# Redesigning a minibinder for a NUDIX hydrolase

The surface this binder covers, on a NUDIX hydrolase from Chloroflexota, spans a loop rich in hydrophobic side chains, a pair of strands with the turn between them, and a second loop leading into a helix. A 91-residue minibinder lies across it, making contact through two helices.

Target sequence: MTVKYTRWLRSYVGHQRILQVRASGFVRNEAGQILLCRRADVMLWDVPGGTINLDESPAQGLVREVREETGLLLRPEKLIGIYSGPDFAWSYPNGDQSQILAIFFAARIVGGELQQAGHENVNVGFFDPNHLPPLLTRTRRMLADAFANRPEAAFDF

Starting binder: GKTAAQLEAEVEAVKEEKVETVEEMQRYIANFIQRKKKDGGVSDDDEKAYKKMVKAFKKRIIEIHKELQKLLKQYEKQKKIEDANGGGGNQ

Folding the sequences together gives this model.
Amino acid sequence: MTVKYTRWLRSYVGHQRILQVRASGFVRNEAGQILLCRRADVMLWDVPGGTINLDESPAQGLVREVREETGLLLRPEKLIGIYSGPDFAWSYPNGDQSQILAIFFAARIVGGELQQAGHENVNVGFFDPNHLPPLLTRTRRMLADAFANRPEAAFDF
Amino acid sequence: GKTAAQLEAEVEAVKEEKVETVEEMQRYIANFIQRKKKDGGVSDDDEKAYKKMVKAFKKRIIEIHKELQKLLKQYEKQKKIEDANGGGGNQ
């Protein structure tokens, strides 16, 4: 697919609130540091990932997005959880509204080399889990589940 | 002067302030969009006030970010001093 699904949907529904499915990754290097990507719009860090396109699985979407933005090749290995609800809403100043359905995987680095995107919306880095940068409350909750490493995936009630 | 521990606590407090400010801005924007939809629009004065408030939130986020960077530099400098003076303290 050459056009992102969300952009296509917006051409039909405009600013209306949409459900946006994102695949995200809990990714660590050999030192146990966590891969994070910086959100340019609010200058906060978040887990890597992106919106799933048509004709791909959530795991495929995670691998594609992280490769495009960081150069790293991932192998998703475990579903940590599925998250959505009012805490996963985002409203843009232009009137666009989304509710995120986040599908969160633990993933291993299997290749590639970390690259900084040359543009505004991708700063990437590895962070000591004991000294994380500022994160949205929902991202902290997702990471807490990742660190707990439970055998069963988390979900919202 | 402040210890590395005191500076670290200040760093964490400013991190929380940044997150809280972003989340407050989100609530403000969401509420304005909801009111605009419910009321079938808003006045020109309301739209102007909204844009001004969003700009103020963004400015405050930048100010907090600059404060955080300044505190991180102070923390790193003080931590390096304390590690050098107490090189055996970590053993």

Every structure here is a computed model, and every binding outcome is a prediction rather than a measurement. Each trial makes one or more changes to the binder and is compared with the template, the best design up to that point.

## Trial 1: K15N

Q: Binder K15, in the first helix, hydrogen-bonds to the backbone of target L132 and rests against target P134. What does asparagine do here?

A: It is predicted to weaken binding. N15 still touches P134 but loses the hydrogen bond, probably because it lacks lysine's reach. K15 stays.

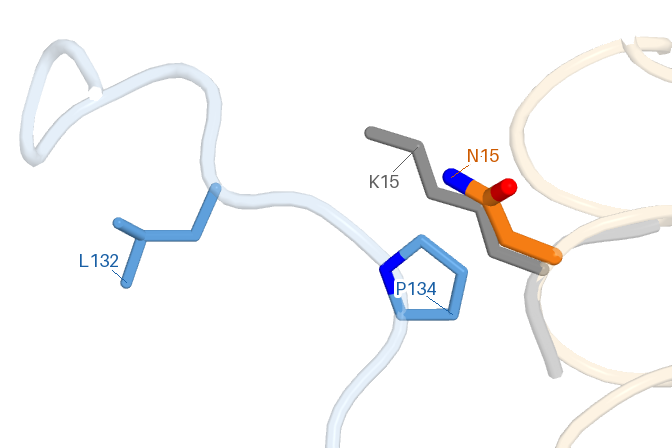
K15N near target L132 and P134, with the old side chain gray, the new one orange and target residues blue. In every panel, a dashed line is a polar contact in that particular model; the text follows the consensus of the predictions, so the two can differ.

## Trial 2: Q26M

Q: Binder Q26, also in the first helix, lies against target W90 and hydrogen-bonds to the backbone of target S91. How does methionine fare?

A: The modelled interface deteriorates sharply, and the binder has no reliable placement. Methionine is similar in size but lacks the amide, suggesting that the bond to the strand matters. Q26 stays.

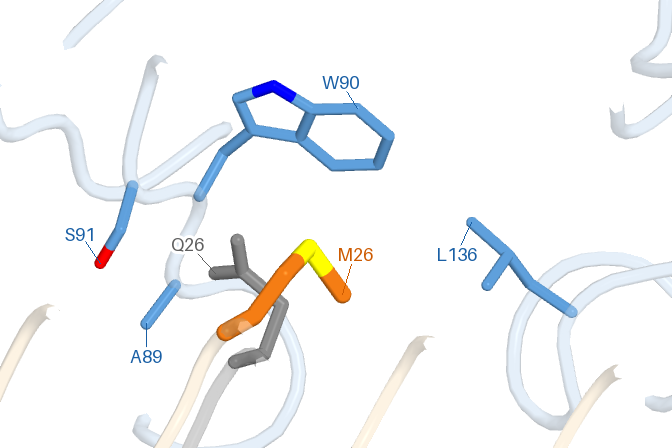
Q26M with target A89, W90, S91 and L136.

## Trial 3: L68F

Q: Binder L68, in the second helix, sits against target P134. What happens with phenylalanine?

A: The variant comes out behind in the prediction, so leucine remains. F68 still meets P134, and the contacts offer no clear explanation. The rigid ring may simply fit less well.

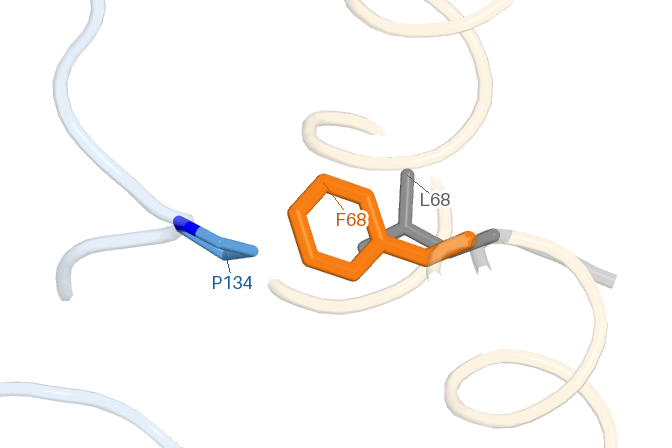
L68F beside target P134.

## Trial 4: K18L

Q: Binder K18, in the first helix, touches target M43, L44 and P134 and hydrogen-bonds to the M43 backbone. What does leucine do?

A: It is predicted to strengthen binding, and K18L enters the template. L18 keeps the same neighbours without the hydrogen bond. Elsewhere, binder V19 shifts from target P134 and L135 to L44, binder I61 meets target M43, and binder E23 loses its bond to the backbone of target T137. Leucine probably suits this greasy patch because it covers it without burying a charge.

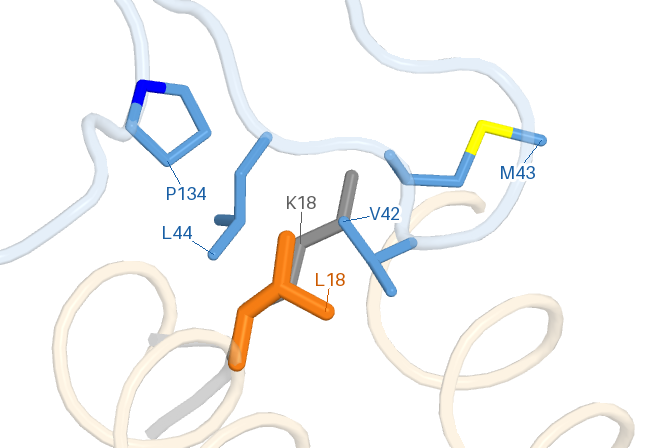
K18L among target V42, M43, L44 and P134.

## Trial 5: K15I + Q26Y

Q: Binder K15 and Q26 bond to the backbone of target L132 and S91, and touch target P134 and W90, respectively. How do isoleucine and tyrosine fare together?

A: The pair is predicted to be highly damaging and is dropped. The model gives no dependable arrangement of the complex. Losing both bonding side chains is a plausible cause, but the blame cannot be divided.

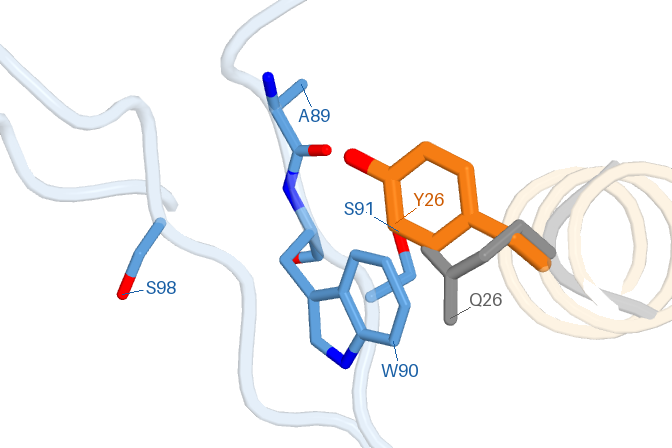
Q26Y, laid onto the earlier design's pose, with target A89, W90, S91 and S98.

## Trial 6: E23A

Q: Binder E23, in the first helix, hydrogen-bonds to target T137. What follows from trimming it to alanine?

A: Predicted binding is about the same, and the template keeps E23. A23 makes no lasting contact, binder H65 gains a hydrogen bond to target R38, and binder V19 leaves target L44. The T137 bond may add little because water can satisfy the same groups.

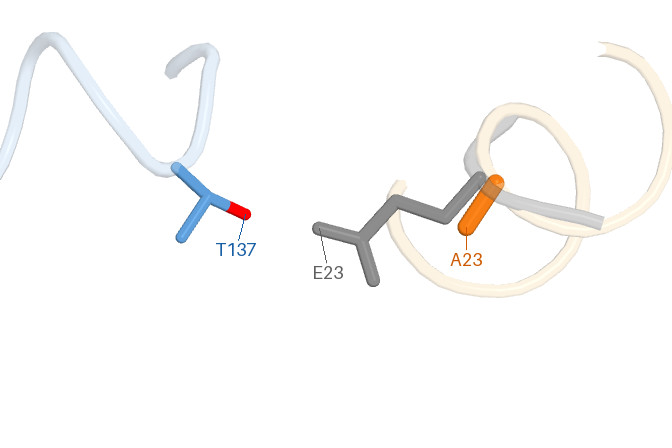
E23A next to target T137.

## Trial 7: A30P

Q: Binder A30, in the first helix, only grazes target S91 and Q97. What does proline do?

A: This variant is predicted to bind worse and is set aside. P30 presses against S91 and the bond from binder H65 to target R38 appears again, but binder K37 loses its hydrogen bond to Q97 and binder V19 leaves target L44. Proline cannot donate a backbone hydrogen bond, so it likely distorts the helix.

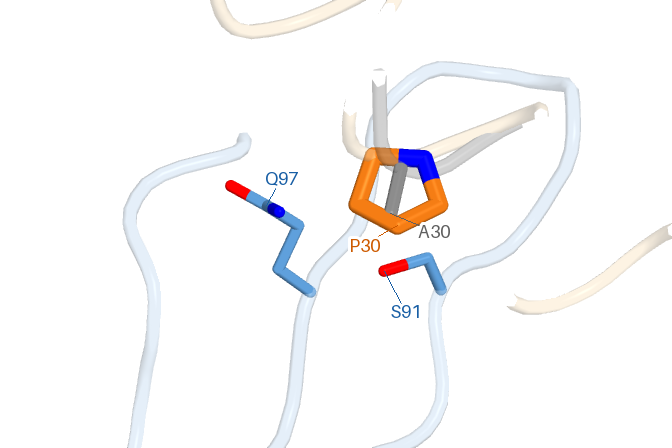
A30P beside target S91 and Q97.

## Trial 8: E16K

Q: Binder E16, in the first helix, forms a salt bridge with target R140. What happens when its charge is reversed?

A: The change is predicted to be tolerated, with no gain, so E16 stays. K16 has no persistent partner, and binder V19 again leaves target L44. The bridge seems to contribute little, as is common for ion pairs open to water.

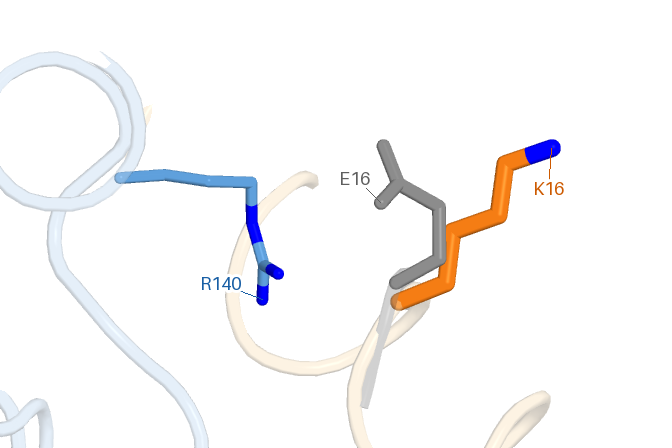
E16K near target R140.

## Trial 9: A30R

Q: Binder A30 has only glancing contact with target S91 and Q97. How does arginine fare?

A: It comes out level in the prediction and is not adopted. R30 merely brushes the same residues, while binder V19 slips off target L44. Arginine suits helices and can point into solvent, so proline's penalty probably reflects backbone shape more than size.

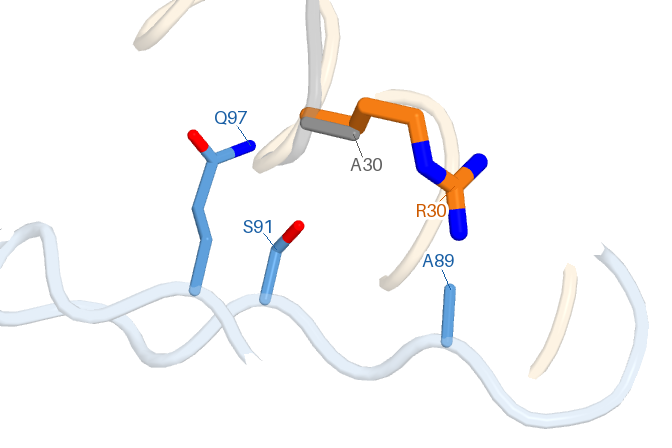
A30R with target A89, S91 and Q97.

## Trial 10: V22M + I29W

Q: In the first helix, binder V22 touches target V42 and L44, and binder I29 touches target S91 and P93. What do two larger side chains do?

A: They are predicted to weaken binding greatly, and neither is kept. W29 adds target Y92 to its neighbours, but M22 loses V42. Binder L18 leaves target M43, and binder Y50 loses its hydrogen bond to the P93 backbone. Binder V19 and E23 return to their starting contacts. The extra bulk may shift the helices, though either change could be responsible.

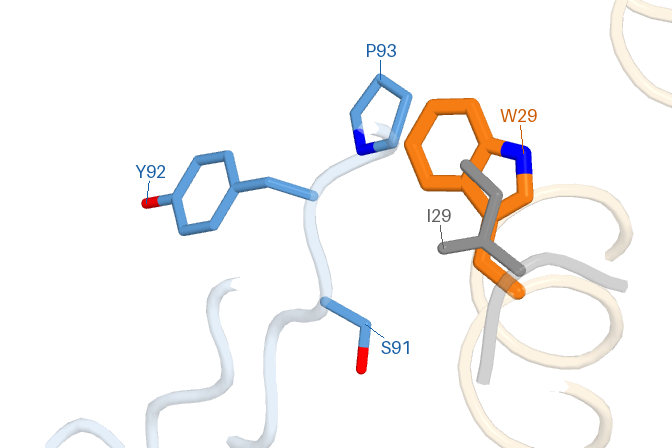
I29W against target S91, Y92 and P93.

## Trial 11: V19G + H65M

Q: Binder V19, in the first helix, touches target L44, while binder H65, in the second, touches target M43. What do glycine and methionine bring?

A: The pair falls far behind in the prediction and is discarded. The binder's position on the target becomes uncertain. Glycine removes a hydrophobic side chain and tends to loosen helices, but its effect cannot be separated from that of M65.

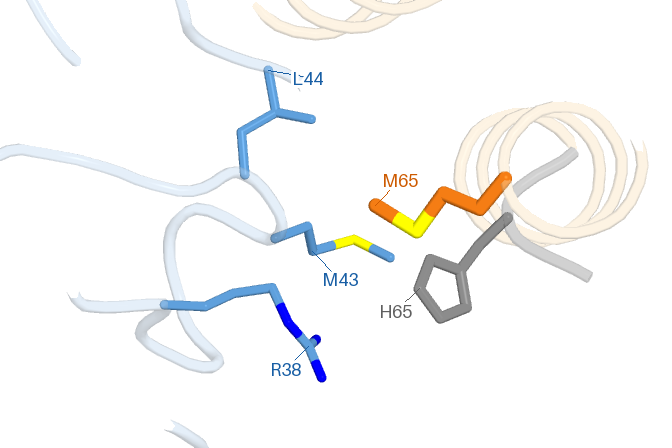
H65M with target R38, M43 and L44.

## Trial 12: I62V

Q: Binder I62, in the second helix, just skims target M43. How does the smaller valine compare?

A: Predicted binding hardly moves, and I62 stays. V62 skims M43 too, so the missing carbon probably contributed little. Binder V19 loses target L44 once more, a contact that evidently can lapse at little cost.

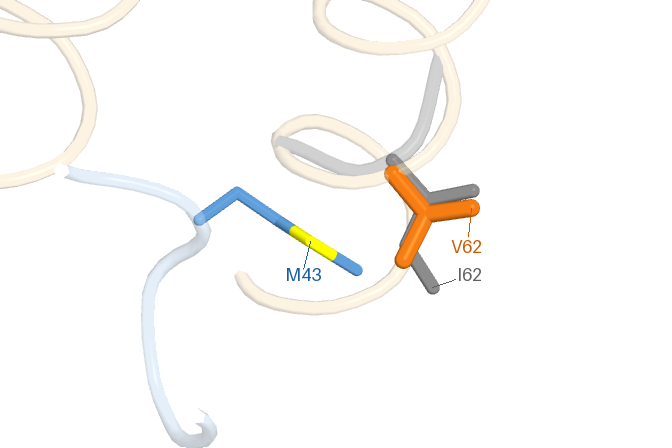
I62V near target M43.

## Trial 13: I61Q + H65D

Q: In the second helix, binder I61 lies against target V42 and M43, and binder H65 against M43. What happens with glutamine and aspartate?

A: The modelled interface improves, and both changes join K18L in the template. Q61 keeps both neighbours and adds a hydrogen bond to the M43 backbone, while D65 still touches M43. The new bond is an appealing explanation, since it satisfies a polar group on a greasy loop, but neither change is tested alone.

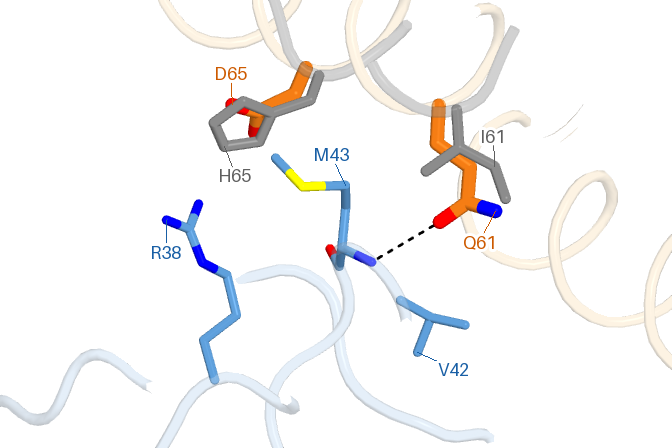
I61Q + H65D with target R38, V42 and M43.

## Trial 14: Q26Y

Q: Binder Q26 still touches target W90 and bonds to the backbone of target S91. What does tyrosine do by itself on this template?

A: It is predicted to be damaging, so Q26 remains. Y26 touches W90, reaches target V42 and hydrogen-bonds to target D41, but the S91 bond is gone. Binder Y50 no longer nestles against target P93, and binder Q61 leaves V42. The new contacts apparently fail to make up for these losses.

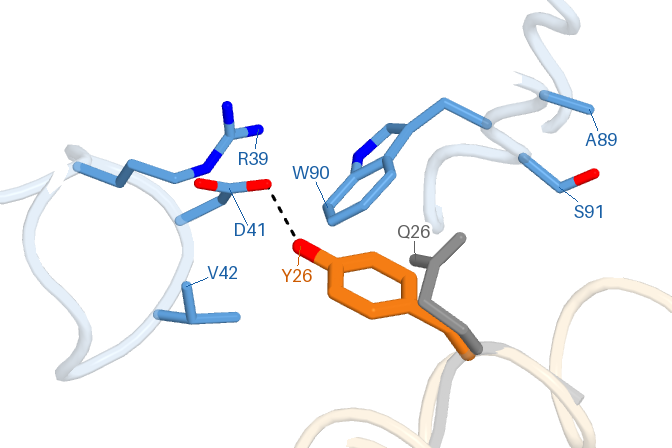
Q26Y among target R39, D41, V42, A89, W90 and S91.

## Trial 15: Y75H

Q: Binder Y75, in the second helix, lightly brushes target H131. How does histidine fare?

A: The prediction is essentially unchanged, and Y75 stays. H75 makes no consistent contact, suggesting that this position lies on the fringe of the interface.

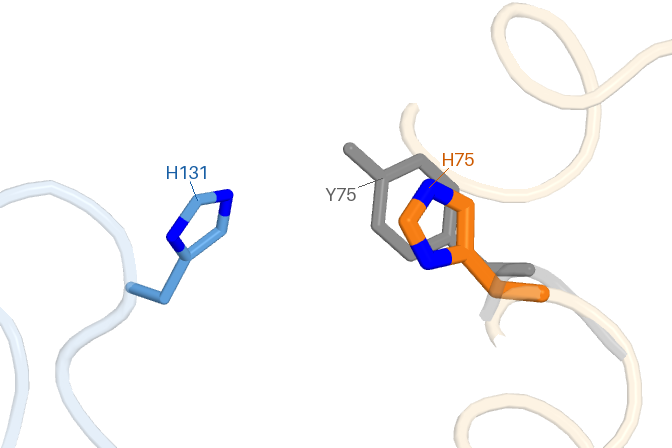
Y75H near target H131.

## Trial 16: Q26T + D65S

Q: Binder Q26 meets target W90 and the S91 backbone, and binder D65 touches target M43. What do the smaller threonine and serine do?

A: The variant is predicted to bind far worse, and the template stands. T26 retains W90 and S65 retains M43, but the S91 bond disappears. As with Q26Y, binder Y50 loses its packing against target P93 and binder Q61 leaves target V42. Threonine may be too short for the bond, although D65S could share the blame.

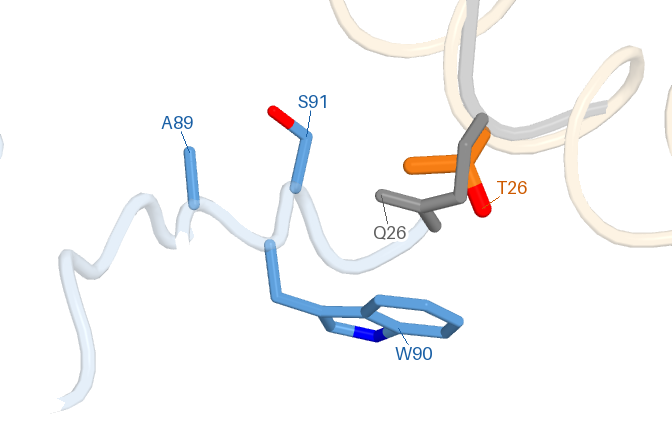
Q26T with target A89, W90 and S91.

## Trial 17: E23S

Q: Binder E23 hydrogen-bonds to target T137. What does serine do in its place?

A: It is predicted to be neutral and is not carried forward. S23 holds no regular contact, while binder Y75 gains a hydrogen bond to target H131. As with alanine, the T137 bond appears dispensable.

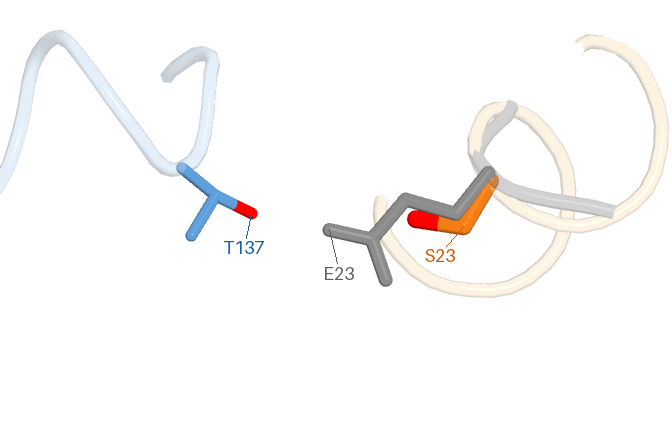
E23S next to target T137.

## Trial 18: E16S

Q: Binder E16 pairs with target R140. How does an uncharged serine compare?

A: The two designs come out about even in the prediction, so E16 remains. S16 forms no stable contact. Together with E16K, this suggests that the salt bridge is optional.

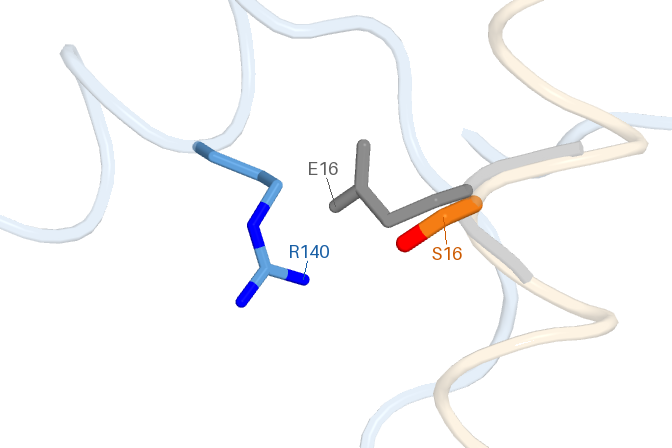
E16S near target R140.

## The final design: K18L + I61Q + H65D

The best design is the template from trial 13. It is predicted to bind far better than the starting binder, and its interface is modelled with confidence.

Final binder: GKTAAQLEAEVEAVKEELVETVEEMQRYIANFIQRKKKDGGVSDDDEKAYKKMVKAFKKRQIEIDKELQKLLKQYEKQKKIEDANGGGGNQ

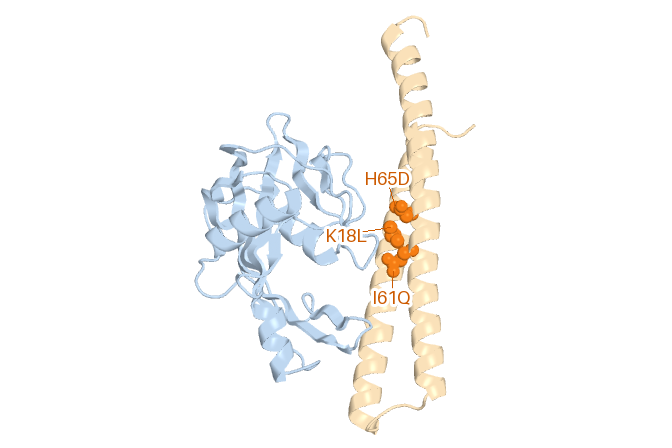
The final complex, with the target pale blue, the binder pale orange and the side chains of K18L, I61Q and H65D as orange spheres.

## What this target wants

The predictions favor compact hydrophobic side chains over target V42, M43, L44 and P134. At binder position 18, leucine is preferred to lysine, and at 68, to phenylalanine. Binder V19, V22 and I29 also make hydrophobic contacts, though the evidence for keeping them comes only from paired changes.

They also favor polar side chains that reach the target's backbone. Binder Q26 bonds to target S91, and every variant replacing it comes out behind. Binder K15 bonds to target L132, and Q61, favored together with D65, bonds to target M43. Along the target's strands and turn, binder Y50 and V54 meet P93, I33 meets G95 and Q97, and K37 bonds to Q97, though none of these binder residues is changed in any trial.

Binder positions 16, 23, 62 and 75 accept the changes tried, and 30 accepts arginine, all without predicted gain. The models argue against proline at 30, glycine at 19 combined with methionine at 65, enlarging 22 and 29 together, and giving up the backbone bonds made by K15 and Q26.